# Mutations in a minibinder against a bacterial PHP domain protein

The target is a bacterial PHP domain-containing protein, and the sequence used may represent a single domain of it.

Target sequence: MRRLKLDLHTHCFELIRYSEISINFIAKLVASIKAKGLDGIAITEHHNSDYGYKVKEIVKHSFSSEVLIIPGQEINVWPVQIVELYLDDTITFRFLAHPGYPGDYYDGMADLHGIELYNPLHDWHIDKQKVKEIAHKYQLLLLANSDAHNIDDIGSYYTELFLEDLISRAKG

The site consisted mostly of target loops, bearing H46, Y101, L121, W124 and H149, alongside the strand residues E74, N76 and Q81. The binder had 63 residues.

Starting design: QDLDVRPPIVRDDPDDPDVRNLHVIGFTPSGELLRQSMTIARDSTPEEIYALARLLEAALRAQ

This is the structural model for those sequences.
């Protein structure tokens, strides 16, 4: 078991219709992941998990699973946003995205497994000391993610972790 | 408009190190992405950014 370099928060498909996902775009995506030295990414489009599952299948069948693709999505749960990562059919890892706009808490805090400490698009509002206190209180994994909206920004921030740590937190 | 407005994001300007770019985006019920953007001083405070983001949101809803 080795530590993986993962970017768990990305939005590279916002302007791409599901039917228009192309093998050429996925080739560029895979190349960018590898060029940044990442082992994989999560695909976390807004309120939509279908993209992540389709990309995972394409990478499996056309790119020999050479990078890890975690399907997921980002969900509005006022006053926060939550990212869900679908680690398998029954295991979902959930983290609080870029806290502080406007809230740092919601009713479902007990169901979370992680919290975003570093996000370059939201560094202007994330209170890092407060996030560390919340993570300690709720036993949440601290995360660094890019929130990339284009392929070139993938991996600008990333987290180094064991995949089993995500799985064990989500189970328990 | 009935928009799903996302939290504002701030990026470094690729051509000018003295400014940053503030973006406010939203999604229509049909999934169309709408955007309002402006430059801000690099040293803008969170309070100033909040105020400008509210102006951009108002502009977004008026589109």
């Amino acid at each position: 078991m080795r530590r993986l370099k993962l970017d768990l928060h990305t939005h590279c498909f916002e302007l791409i219709r599901y039917s228009e996902i192309s093998i050429n775009f996925i080739a560029k995506l895979v190349a960018s992941i590898k060029a940044k030295g990442l082992d994989g990414i999560a695909i976390t489009e807004h309120h939509n998990s279908d993209y992540g599952y389709k990309v995972k299948e394409i990478v499996k069948h056309s790119f020999s699973s050479e990078v890890l693709i975690i399907p997921g999505q980002e969900i509005n749960v006022w006053p926060v946003q939550i990212v869900e990562l679908y680690l398998d059919d029954t295991i979902t890892f959930r983290f609080l995205a870029h806290p502080g706009y406007p809230g740092d808490y919601y009713d479902g805090m007990a169901d979370l497994h992680g919290i975003e400490l570093y996000n370059p698009l939201h560094d202007w509002h994330i209170d890092k000391q407060k996030v560390k206190e919340i993570a300690h209180k709720y036993q949440l994994l601290l995360l660094a993610n890019s929130d990339a909206h284009n392929i070139d920004d993938i991996g600008s921030y990333y987290t180094e972790l064991f995949l089993e740590d995500l799985i064990s937190r989500a189970k328990g | 408009q009935d928009l799903d407005v996302r939290p504002p994001i701030v990026r470094d300007d690729p051509d000018d190190p003295d400014v940053r770019n503030l973006h406010v985006i939203g999604f229509t019920p049909s999934g169309e992405l709408l955007r309002q953007s402006m430059t801000i001083a690099r040293d803008s405070t969170p309070e100033e950014i909040y105020a400008l983001a509210r102006l951009l949101e108002a502009a977004l809803r008026a589109q």

All structures and binding outcomes described here were computed, and none was measured. Each trial mutated the working design, the best binder up to that point, and was compared with it.

## The first strand and its surroundings

Trial 1 combined I9M and S30G. Binder I9, in the first strand, had packed against target L121 and H122, while S30, in a loop, had no lasting contact. The modelled interface improved greatly, and both mutations were carried forward. M9 lay against target L121 and H149, suggesting that a flexible, unbranched side chain fitted here, although this trial could not separate the two changes.

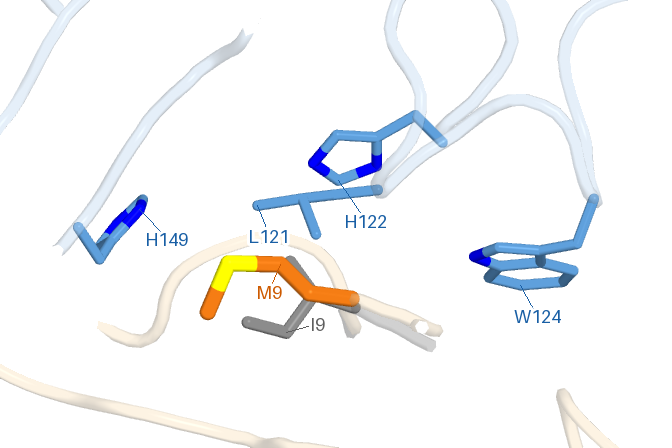
I9M near target L121, H122, W124 and H149, with the old side chain gray, the new one orange and target residues blue. Throughout, dashed lines are the polar contacts of just the one model drawn; only those that persist from model to model count as bonds in the text.

Trial 2 introduced I49F at a helix position that rested on target W124. It was predicted to be severely damaging. No reliable binding pose emerged, perhaps because the rigid ring was too bulky for the space beside W124.

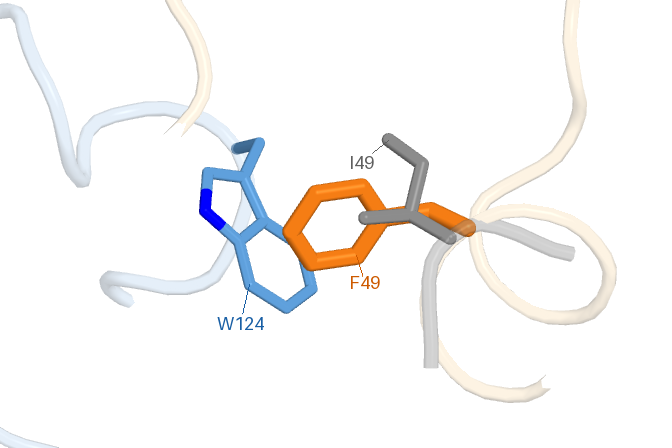
I49F near target W124, with the variant laid onto the earlier design's pose.

Trial 3 tested R6S in the binder's N-terminal loop. R6 had hydrogen-bonded to target H46, N76 and Q81 and formed a salt bridge with E74. The mutation was predicted to be tolerated, but brought no gain and was not kept. Serine retained only the Q81 bond, while binder D4 gained one to target H47. The salt bridge appeared dispensable.

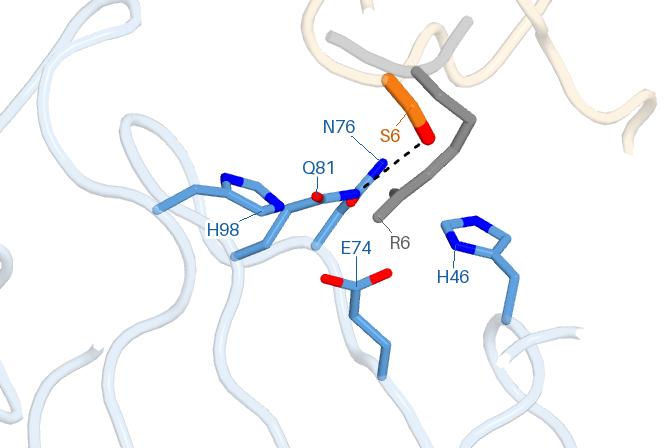
R6S among target H46, E74, N76, Q81 and H98.

Trial 4 paired R11P with I49A. Binder R11, in the first strand, had touched target L121 and formed a salt bridge with D153, and I49 had contacted W124. The predicted effect was strongly negative, leaving no dependable pose. Proline may have distorted the strand, or alanine may have left a gap beside W124.

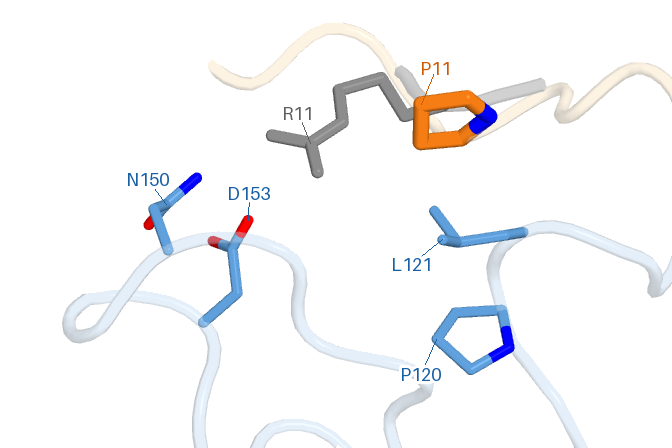
R11P near target P120, L121, N150 and D153.

## The interface edge and the contacts around target L121 and W124

Trial 5 made E32S in the third strand, where glutamate had no persistent target contact. The predicted effect was neutral, and the working design was unchanged. Serine made no lasting contact either, consistent with a peripheral position.

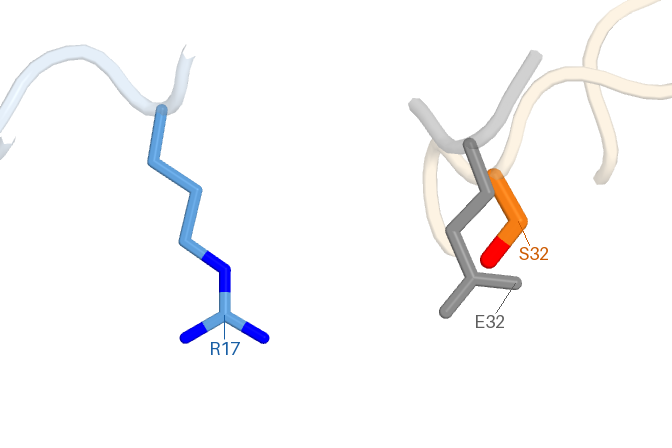
E32S near target R17.

Trial 6 combined G30S, I40V and Y50F. Of these binder residues, only Y50, on the helix, had steadily engaged the target, packing against Y101 and W124 and hydrogen-bonding to the G100 backbone. The modelled interface deteriorated. Phenylalanine kept the packing but lacked the hydroxyl for that bond. This may have contributed, as may the other mutations, though neither contacted the target.

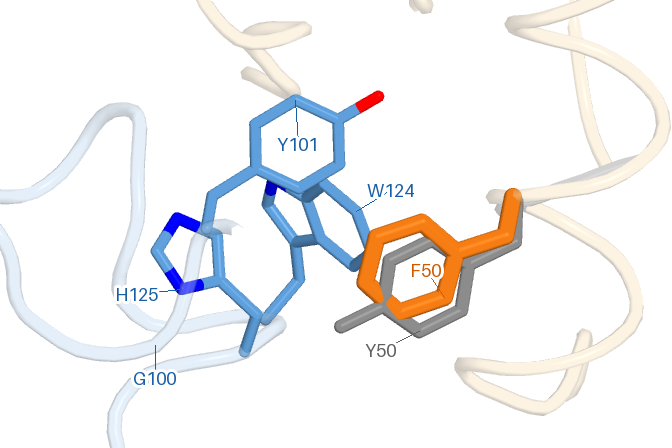
Y50F beside target G100, Y101, W124 and H125.

Trial 7 tested M9Y, replacing the methionine that lay against target L121 and H149. It was predicted to be damaging. Tyrosine kept both contacts and added target H122, but binder P8 lost its backbone hydrogen bond to W124. The larger ring may have displaced the neighbouring backbone.

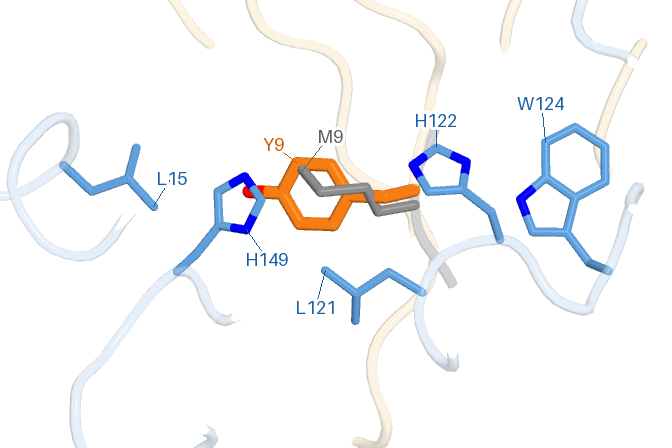
M9Y among target L15, L121, H122, W124 and H149.

Trial 8 combined F27H, P46I and L52K. Binder F27, in the second strand, had touched target E14 and H46. On the binder helix, P46 had contacted target W124, and L52 had no steady partner. The set was predicted to be advantageous, and all three entered the working design. H27 retained target H46 and K52 stayed clear of the target. Binder I46 reached target H125 as well as W124, a plausible benefit, though no mutation was isolated. Binder Y50 lost its bond to target G100, so that bond seemed inessential.

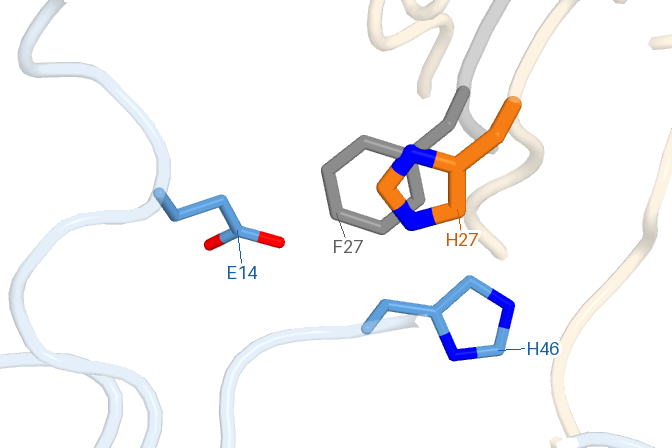
F27H near target E14 and H46.

Trial 9 paired D4K with Y50R. Binder D4, in the N-terminal loop, had hydrogen-bonded to target H46 and N76, and Y50 had packed against Y101 and W124. The predicted effect was negative. K4 made no lasting contact, and binder R6 lost its salt bridge, while R50 still touched both aromatic partners. Losing aspartate's hydrogen-bond acceptors or tyrosine's ring could each have been responsible.

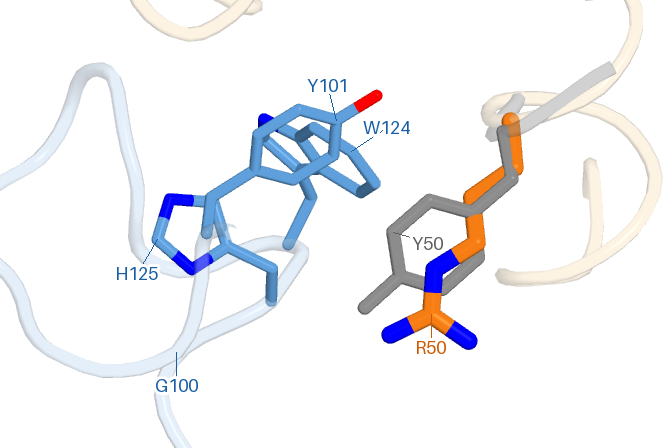
Y50R beside target G100, Y101, W124 and H125.

Trial 10 made V10A in the first strand, where valine had formed a backbone-to-backbone hydrogen bond with target L121 and packed on W124. The modelled interface deteriorated. Alanine kept both interactions, and binder R20 even gained a salt bridge to target D123. The contacts did not explain the decline, although alanine offers less nonpolar surface and favors strands less than valine does.

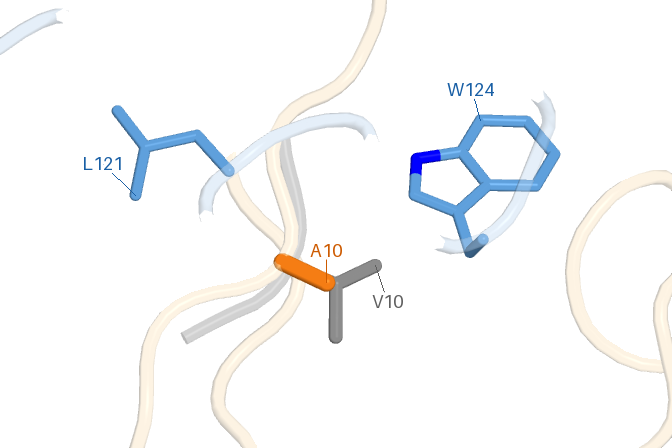
V10A beside target L121 and W124.

## The N-terminal loop and adjoining contacts

Trial 11 combined P7Y, R11K and I46L. Binder P7, in the N-terminal loop, had nestled against target Q81, H98 and Y101. R11 had touched target L121, and I46 had contacted W124 and H125. Together the mutations were predicted to be highly damaging, and no convincing pose was found. Replacing a compact, rigid proline with tyrosine was the most drastic change, but its individual effect remained unknown.

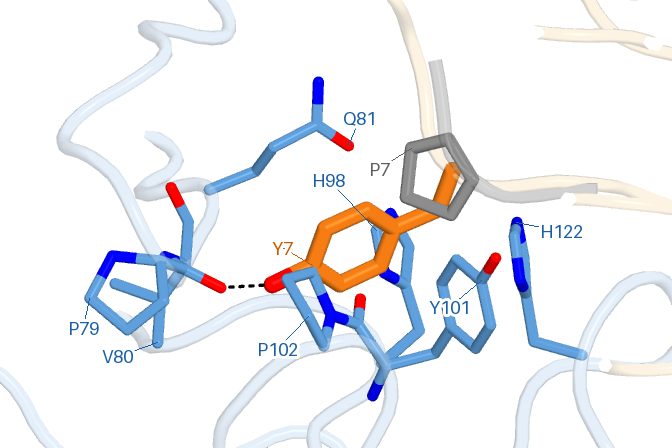
P7Y near target Q81, H98, Y101 and H122.

Trial 12 paired D4H with I49F, altering the binder aspartate bonded to target H46 and N76 and the isoleucine on W124. The modelled interface deteriorated sharply, with no reliable pose. Because I49F alone had done the same in trial 2, little could be concluded about histidine at position 4.

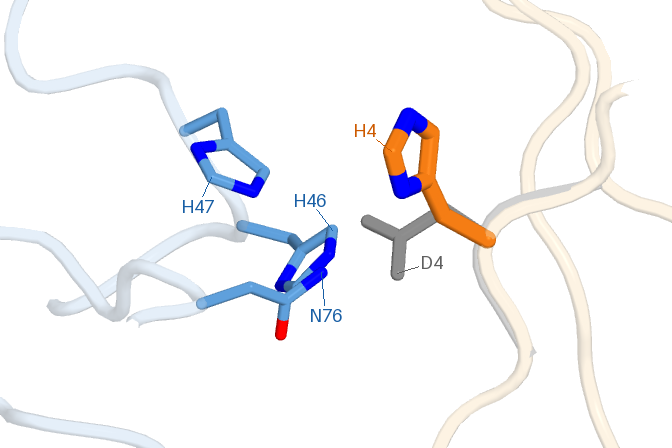
D4H near target H46, H47 and N76, with the variant laid onto the earlier design's pose.

Trial 13 introduced M9D where methionine packed against target L121. The predicted effect was strongly negative. The binder had no well-defined pose, probably because a short, charged side chain was poorly suited to lying against leucine.

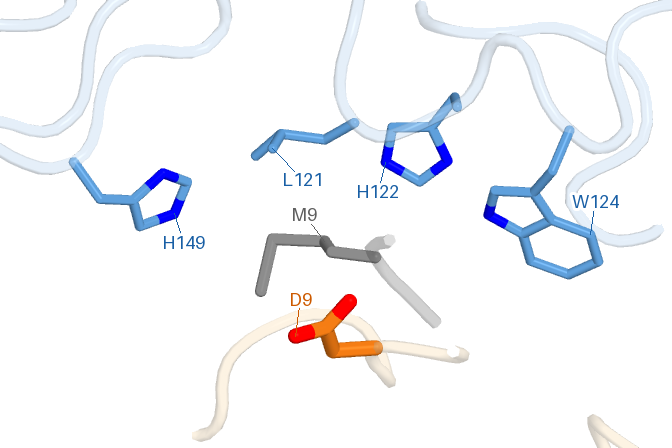
M9D among target L121, H122, W124 and H149.

Trial 14 tested Y50W, enlarging the binder ring that contacted target Y101 and W124. It was predicted to be very damaging. Tryptophan kept both partners, but binder I46 lost its contact with W124, suggesting that the extra bulk disturbed the helix's fit.

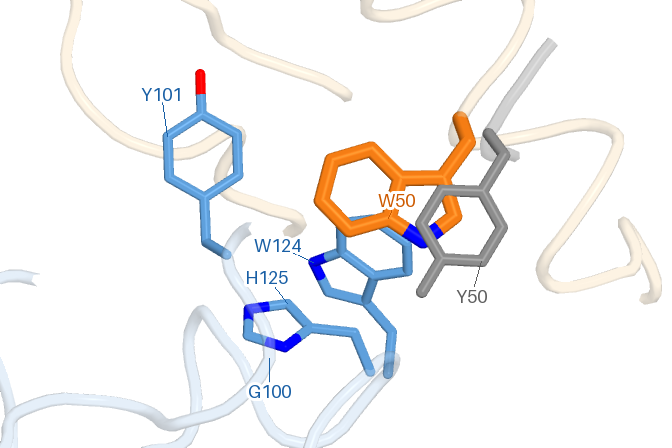
Y50W beside target G100, Y101, W124 and H125.

Trial 15 made M9I, returning the residue on target L121 to its starting identity. The modelled interface deteriorated substantially. Isoleucine touched target L121 and H122, while binder R6 lost its salt bridge and Y50 regained its bond to target G100. This single reversal supported I9M as the main source of the gain in trial 1, possibly because isoleucine's branch near the backbone fitted less well.

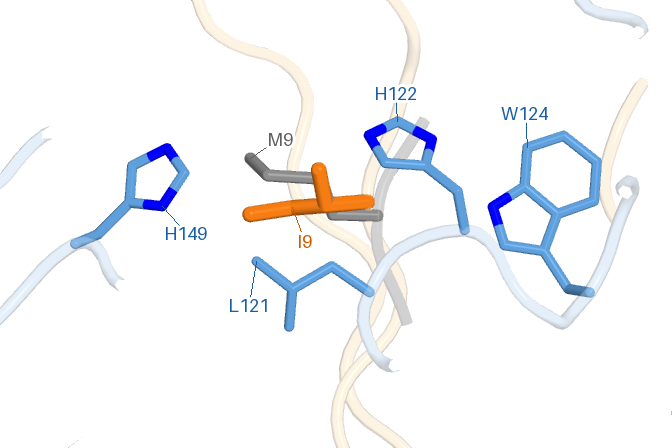
M9I among target L121, H122, W124 and H149.

Trial 16 introduced R6Q, replacing the arginine that hydrogen-bonded to target H46 and formed a salt bridge with E74. The predicted effect was positive, and the mutation was kept. Glutamine bonded to target H46 and Q81 and packed against H46, while binder Y50 recovered its bond to target G100. A neutral amide may have suited this polar pocket better than arginine, while reaching further than serine.

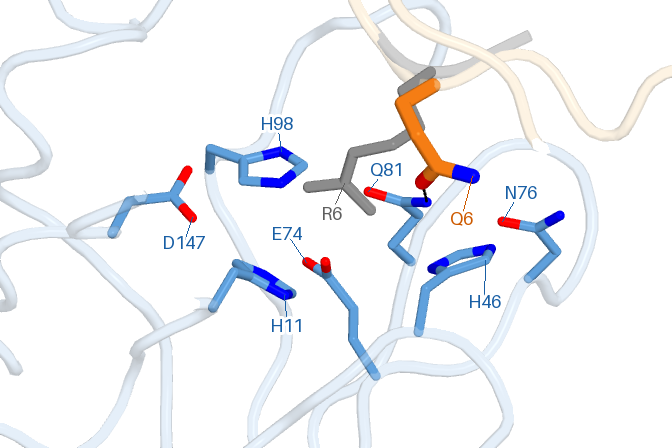
Q6 replacing R6 (R6Q) among target H46, E74, N76, Q81 and H98.

## The final interface

The best design came from trial 16 and carried R6Q, I9M, F27H, S30G, P46I and L52K. Its interface was confidently modelled and was predicted to be much better than the starting one.

Final design: QDLDVQPPMVRDDPDDPDVRNLHVIGHTPGGELLRQSMTIARDSTIEEIYAKARLLEAALRAQ

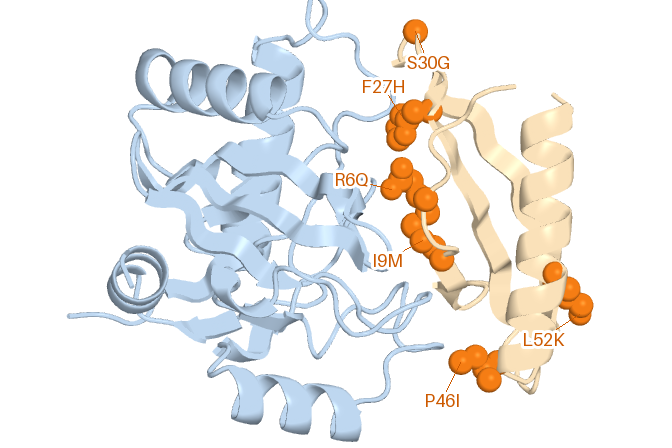
The final complex, with the target pale blue, the binder pale orange and side chains that differ from the start shown as orange spheres.

The predictions favored closely fitted, largely nonpolar side chains around target L121, W124 and Y101. Binder position 9 preferred flexible methionine to isoleucine, tyrosine or aspartate. Valine at position 10, whose backbone paired with target L121, outperformed alanine. On the helix, I46, I49 and Y50 gathered around target W124, where extra bulk, as phenylalanine at 49 or tryptophan at 50, was strongly disfavored.

On the polar side, the predictions favored glutamine at binder position 6, bonding to target H46 and Q81, over a salt bridge to E74. Binder D4, P7 and R11 appeared worth retaining, although they were changed only in combination with other positions. Overall, the models favored side chains of suitable size and shape, and added contacts alone did not ensure a better design.